The RNA-binding protein Hfq from Hydrogenovibrio crunogenus poses a mixed chemical problem at this site. An exposed strand edge offers backbone hydrogen bonds, aliphatic and aromatic side chains flank it, and an acidic C-terminal stretch lies close by. Our starting point is an 85-residue minibinder. All structures and outcomes here are computed, and none comes from an experiment.

Target sequence: MENKKVAKALPIQDPYLNALRKEKINVAIYLVNGVKLQGRVDSFDQFVVLLRSNVTQMVYKHAISTIVPARDPKAYEFEAQETEAKDSE

Starting binder: PSLEEILEDFPPKGDYSLIINVYDKNGNLIARYRKKAKKLKEIIDFIEEVLKKVKEIYKNQLLFIRIALKVKGLPPKRFLLIINQ

In the starting model, binder strand 4 pairs with the target's strand edge at S65 and I67. Binder helix 1 lies against target Y30 and V68, while strand 3 reaches target I12, Q13, Y76 and F78. Each step modifies the parent sequence, meaning the best design so far.

## Step 1: R34L, R66V, L80K

Binder R34, on strand 2, has no stable target contact. R66, on strand 3, rests against target Y76 and F78 and forms a salt bridge with E79. L80, on strand 4, contacts target Y16 and I67 and pairs with the I67 backbone.

Together the changes appear highly detrimental to predicted binding, and no reliable pose emerges. Losing a salt bridge or burying a lysine could each be costly, but this step cannot separate the effects.

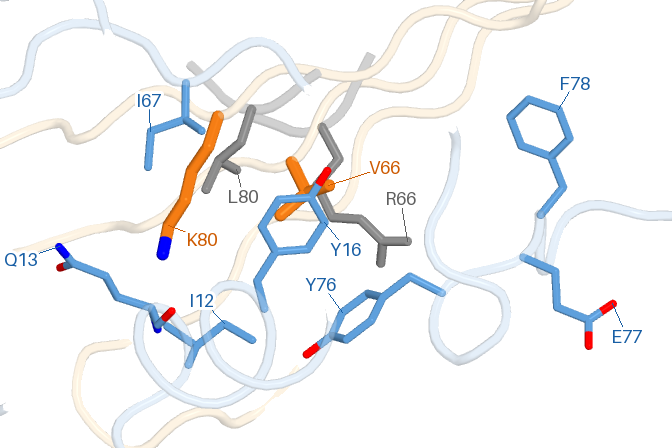
Binder L80K and R66V, with old side chains gray, new ones orange, and target residues including Y16, I67, Y76 and F78 blue. In every panel, a dashed line is a polar contact in that particular model; some don't hold up in repeat predictions, and the text doesn't count them.

## Step 2: K77I

Binder K77, on strand 4, only grazes target V68 and P69. Versus the parent sequence, K77I is predicted to be about as good a binder, and it is not kept. The isoleucine finds no lasting contact, and the pose shifts, trading helix 1 contacts at target Y30 and K36 for others at K86 and E89. The lysine probably contributes little.

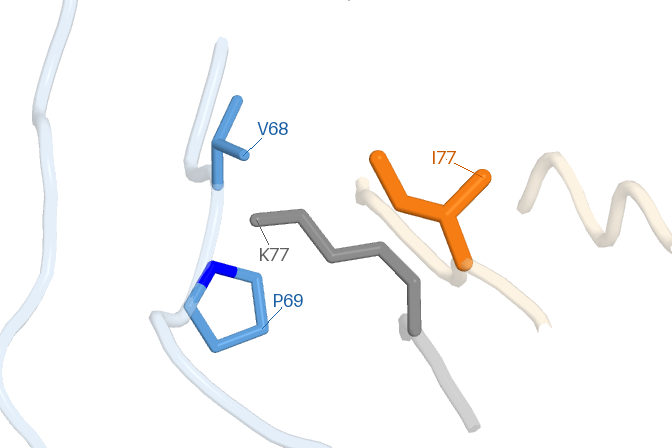
Binder K77I beside target V68 and P69.

## Step 3: I6H

Binder I6, in helix 1, sits against target Y30 and V68. Introducing I6H sharply decreases predicted affinity, and the binder can no longer be placed with confidence. A polar imidazole is likely a poor substitute for a branched hydrocarbon on this nonpolar patch.

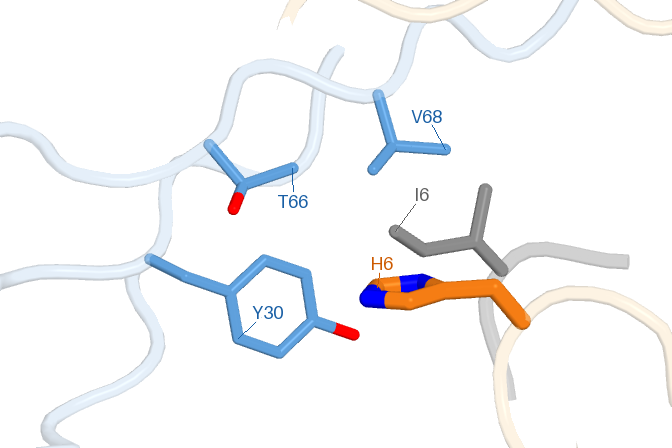
Binder I6H with target Y30, T66 and V68.

## Step 4: L80K

Here L80K is evaluated alone, replacing the leucine that lies on target Y16 and I67. The result is a far looser predicted binder than the parent sequence, with no dependable pose. Lysine can make the same backbone hydrogen bonds, so the likely trouble is its charge in a hydrophobic spot. This change could account for step 1, though that does not clear the other two.

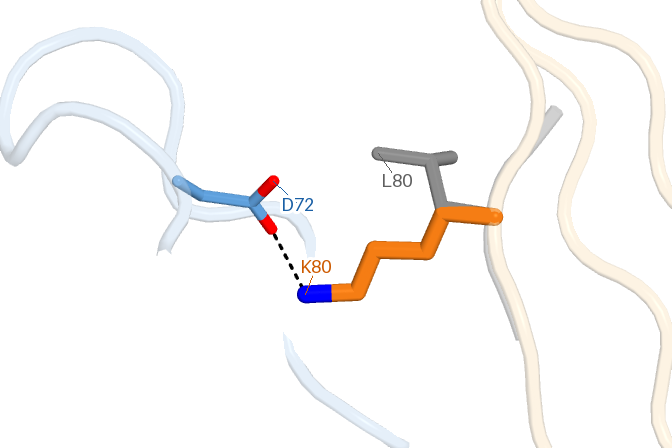
Binder L80K, with the old binder laid onto the new pose and target D72 drawn.

## Step 5: K25E

Binder K25 is a loop residue that brushes target P11. Predicted binding after K25E is slightly better than that of the parent sequence, so the change is carried forward. The glutamate also just brushes P11, while binder R66 gains a hydrogen bond to target Y76. Local contacts do not explain the gain, although a negative charge may suit the target's lysine-rich N-terminus.

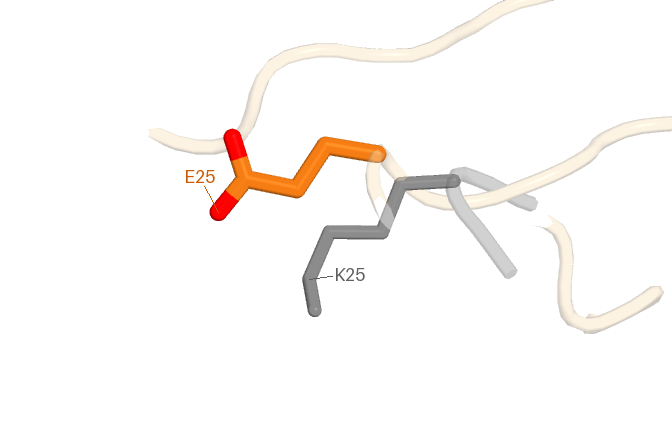
Binder K25E, with no target residue close enough to draw.

## Step 6: I19Y

Binder I19, on strand 1, leans on target E82. I19Y appears detrimental to modelled binding. The tyrosine holds no steady contact, and although new hydrogen bonds form elsewhere to target E82 and A85, binder I6 loses target Y30 and binder R66 loses target Y76. The larger ring may disturb packing that is worth more than those bonds.

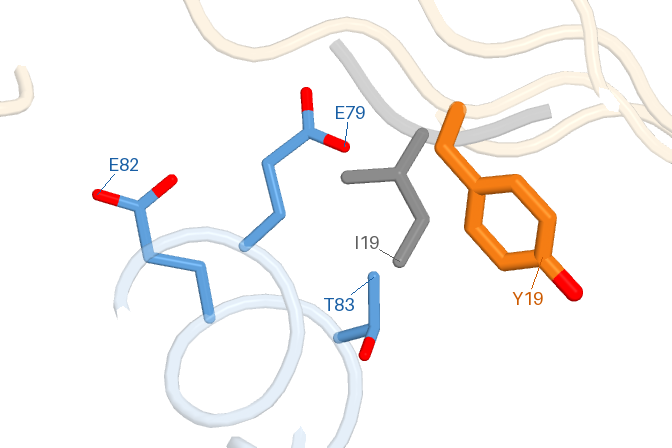
Binder I19Y near target E79, E82 and T83.

## Step 7: R78F

Binder R78, on strand 4, makes a salt bridge and a backbone hydrogen bond with target D72, and also touches E77 and A80. Versus the parent sequence, R78F is predicted to be the stronger binder, and it is kept.

The new ring lies against target D72 and the target's own F78. The pose shifts, binder I19 and N21 also close on target F78, and binder R66 takes over the salt bridge to D72. The likely benefit is better burial of the target's aromatic ring while the aspartate still has a partner.

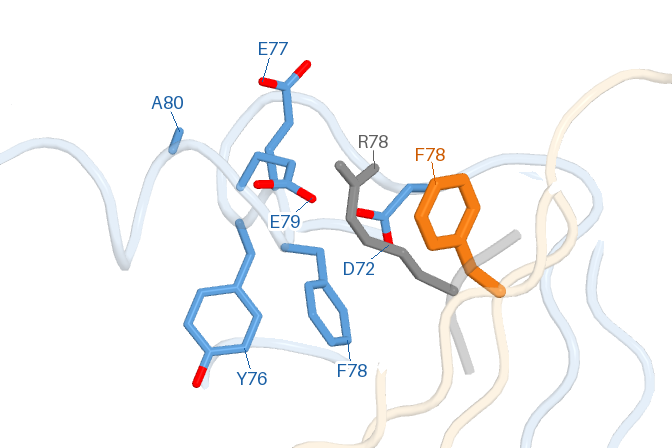
Binder R78F with target D72, Y76, E77, F78 and A80.

## Step 8: F79M

Binder F79, on strand 4, rests on target V68. Introducing F79M leaves predicted affinity essentially unchanged, so the parent sequence stays. Methionine only skims the target strand, and binder L80 and I82 lose packing against target I67 and S65. New contacts at target E82 and A85 may compensate.

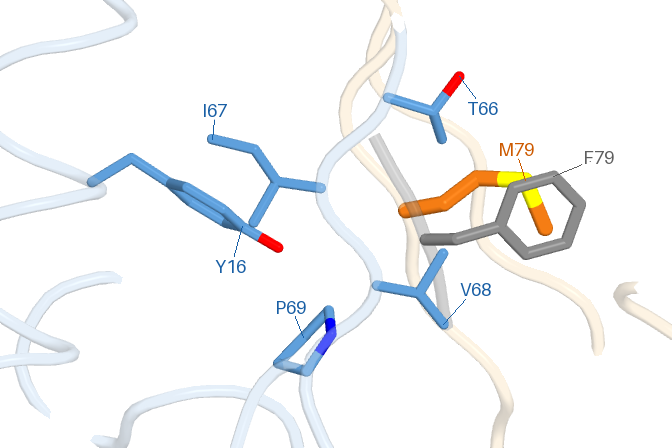
Binder F79M beside target Y16 and T66 through P69.

## Step 9: N26W

The change under evaluation is N26W, at a binder loop position in marginal contact with target A9 and L10. The variant is predicted to bind about as tightly as the parent sequence and is not adopted. Tryptophan merely grazes target P11, which suggests that there is no pocket here to fill.

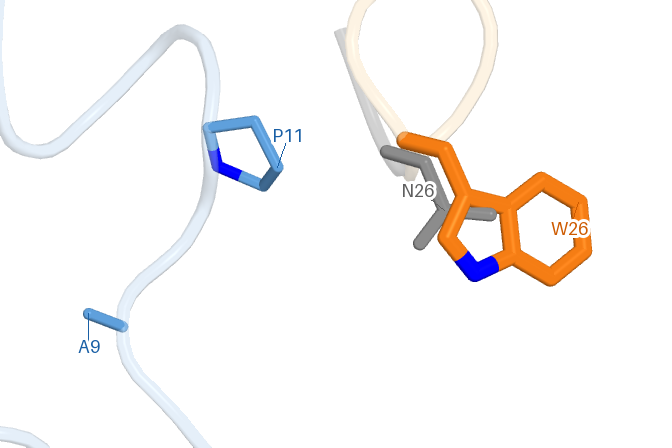
Binder N26W near target A9 and P11.

## Step 10: Y23L, R32Y, F79M

Binder Y23, on strand 1, contacts target I12. Binder R32, on strand 2, forms a salt bridge with target E82, and binder F79 covers target V68. Predicted binding after these changes is worse than that of the parent sequence.

L23 and M79 keep the same partners, while Y32 gives up the salt bridge for packing and a hydrogen bond at target K86. Strand 4 again loses packing on target I67 and S65. Since F79M alone is neutral, suspicion falls on the other changes or on the combination.

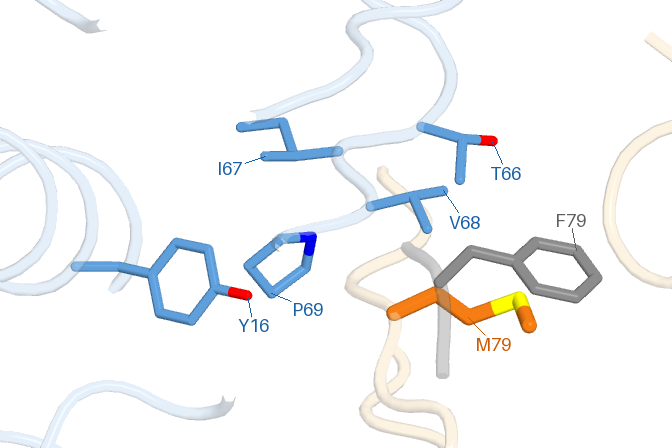
Binder F79M with target Y16, T66, I67, V68 and P69.

## Step 11: N26Y

Binder N26, at the fringe of target A9 and L10, now becomes tyrosine. N26Y appears inconsequential for predicted binding and is left out. The ring makes only glancing contact with target K8 and P11. As with tryptophan, the position is probably too peripheral for an aromatic to help.

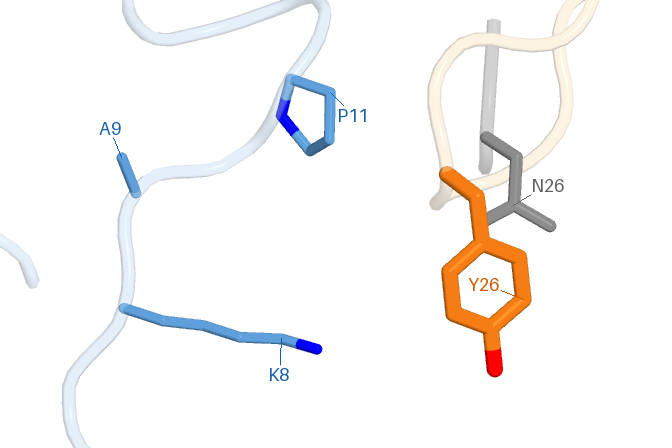
Binder N26Y near target K8, A9 and P11.

## Step 12: I67G

Binder I67, on strand 3, hardly reaches target F78. Versus the parent sequence, I67G is predicted to be the weaker binder. Glycine's contact is just as faint, but the pose moves, and binder I6, I19 and R66 lose their packing on target Y30, F78 and Y76, respectively. Isoleucine favors strands and glycine does not, so the change may loosen the sheet that presents the contact residues.

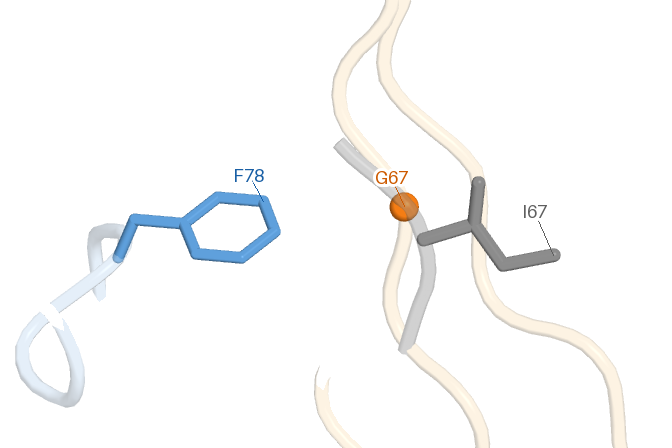
Binder I67G with target F78.

## Step 13: R66Y

Binder R66 now lies among target Y16, Y76 and F78, with a salt bridge to D72 and a hydrogen bond to the Y76 backbone. Introducing R66Y greatly decreases computed affinity.

Tyrosine still touches target Y16 and Y76, but the polar links and the F78 contact disappear, and the pose shifts. Arginine probably fits because its flat, positive guanidinium can sit against aromatic rings while pairing with a carboxylate.

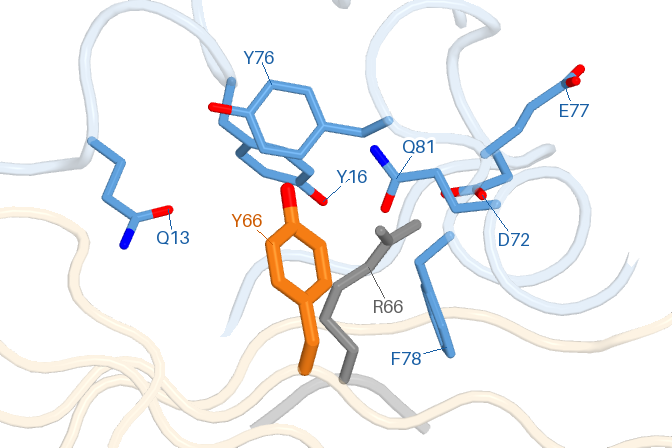
Binder R66Y among target Y16, D72, Y76 and F78.

## Step 14: N21R

Next to be evaluated is N21R, at a binder strand 1 position touching target F78. The result is modelled to bind about as tightly as the parent sequence, which stays. Arginine lies along target F78, Q81 and E82 and hydrogen bonds to their backbone. The cost of desolvating and ordering a long side chain may cancel those gains.

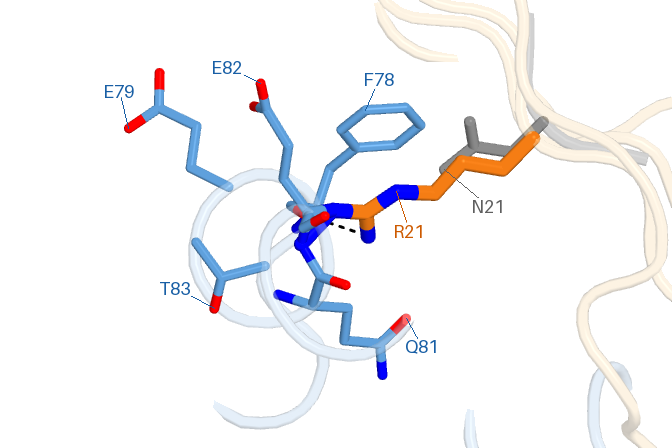
Binder N21R with target F78, Q81 and E82.

## Step 15: E5R, F79M, L81I

Binder E5, in helix 1, is by now only loosely in touch with target Y30 and K36. On strand 4, F79 sits on target V68 and L81 on target T66. Predicted binding after these changes is better than that of the parent sequence, and all three are carried forward.

R5 hydrogen bonds to the backbone of target G34, M79 spans target T66 and V68, and I81 stays on T66. Binder P1 and K77 gain packing on the target strand, while binder I82 loses some. The new hydrogen bond and isoleucine's preference for strands are both plausible contributors, but no single change can be credited.

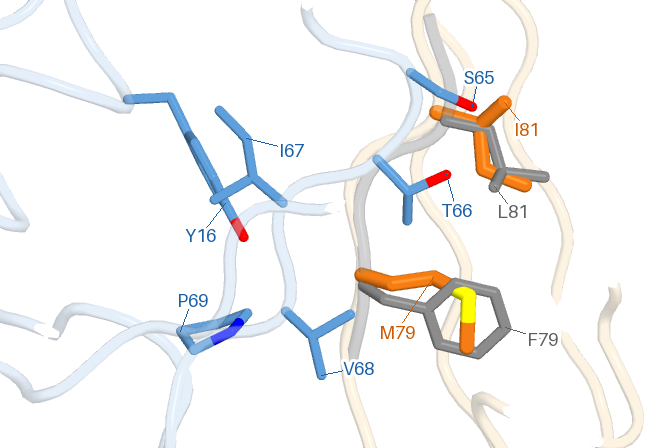
Binder F79M and L81I along target S65 through P69.

## Step 16: N21R

Binder N21 still touches target F78 in the updated parent sequence. N21R again appears inconsequential for predicted binding and is not kept. This time arginine forms a salt bridge with target E82 and a hydrogen bond to the Q81 backbone, while binder P1 loses its packing. An ion pair here may be too exposed to water to add much.

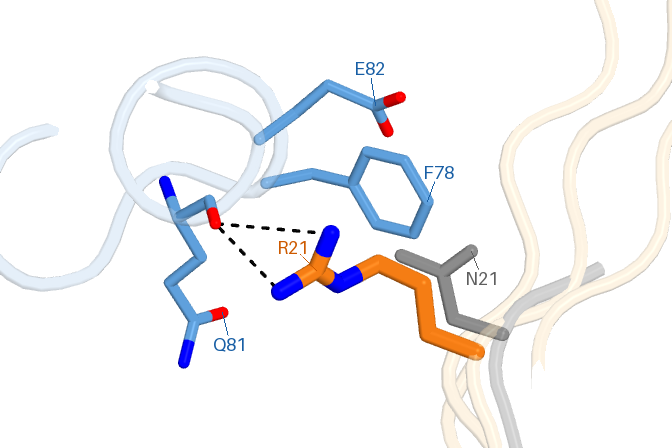
Binder N21R beside target F78, Q81 and E82.

## Step 17: N21G, E25K, R66Y

Binder N21 contacts target F78, binder E25 grazes target P11, and binder R66 links target Y16, D72, Y76, F78 and Q81. Versus the parent sequence, this variant is predicted to be a much weaker binder.

G21 scarcely reaches the target, and K25 has no stable contact. Y66 packs widely and hydrogen bonds to the backbone of target P11 and I12, but cannot replace the D72 salt bridge. Step 13 makes R66Y the main suspect, though the others may contribute.

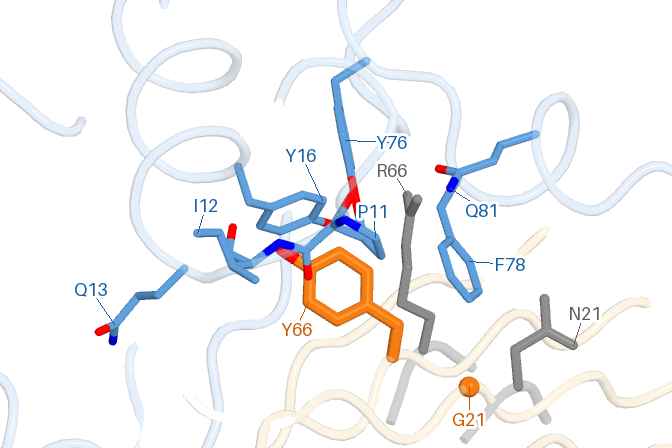
Binder R66Y and N21G with target P11, I12, Y16, Y76 and F78.

## Step 18: R66H, F78I, I82W

Binder R66 joins target D72 to the aromatic cluster, and binder F78 rests on target D72 and F78. Binder I82, on strand 4, pairs with the backbone of target S65 and touches I67. Introducing these changes strongly decreases predicted affinity.

In the shifted pose, H66 makes a hydrogen bond to target D72 but no salt bridge, and neither H66 nor I78 covers target F78. W82 reaches target Q13, L17 and I67 but loses the S65 pairing. Any of these losses could matter.

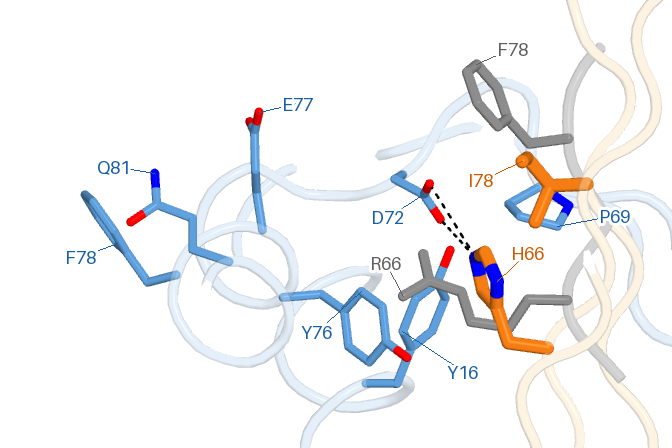
Binder R66H and F78I with target Y16, P69, D72, Y76 and F78.

## Step 19: F78Y

Here F78Y is evaluated, adding a hydroxyl to the binder ring that contacts target D72 and F78. The variant is expected to bind about as tightly as the parent sequence, so phenylalanine stays. Tyrosine keeps the same partners, suggesting that the ring does the work.

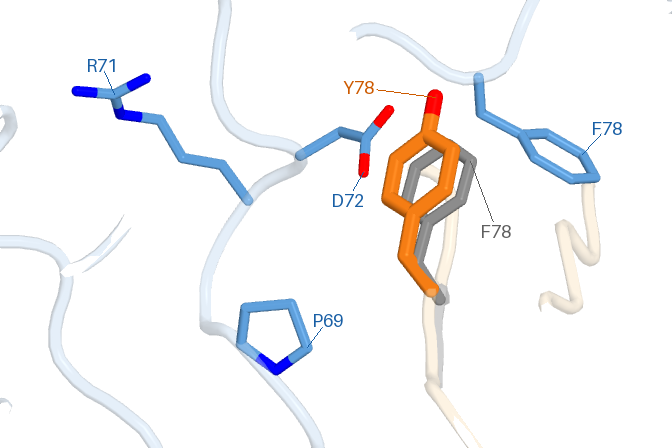
Binder F78Y with target P69, R71, D72 and F78.

## What the predictions favor

The best design carries E5R, K25E, R78F, F79M and L81I. It is predicted to bind far better than the start, with a confidently modelled interface.

Final binder: PSLERILEDFPPKGDYSLIINVYDENGNLIARYRKKAKKLKEIIDFIEEVLKKVKEIYKNQLLFIRIALKVKGLPPKFMLIIINQ

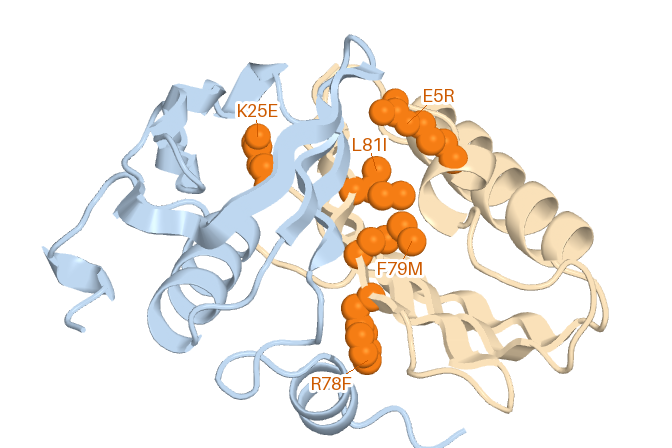
The final complex, with the target pale blue, the binder pale orange, and side chains that differ from the start as orange spheres.

The predictions favor a binder strand that pairs with target S65 and I67, supported by nonpolar side chains: leucine at binder position 80 against target Y16 and I67, and isoleucine at position 6 against target Y30. They also favor arginine at binder position 66, where it meets both target D72 and the aromatic cluster, and phenylalanine or tyrosine at position 78 to cover target F78. Binder R5, M79 and I81 are supported as a set, and E25 offers a slight edge.

The changes to avoid are lysine at binder position 80, histidine at 6, tyrosine at 19 or 66, and glycine at 67, even though that last position hardly meets the target. Aromatics at binder position 26 and extra polar contacts from position 21 to the acidic tail bring no predicted gain, so preserving the central packing and the arginine salt bridge comes first.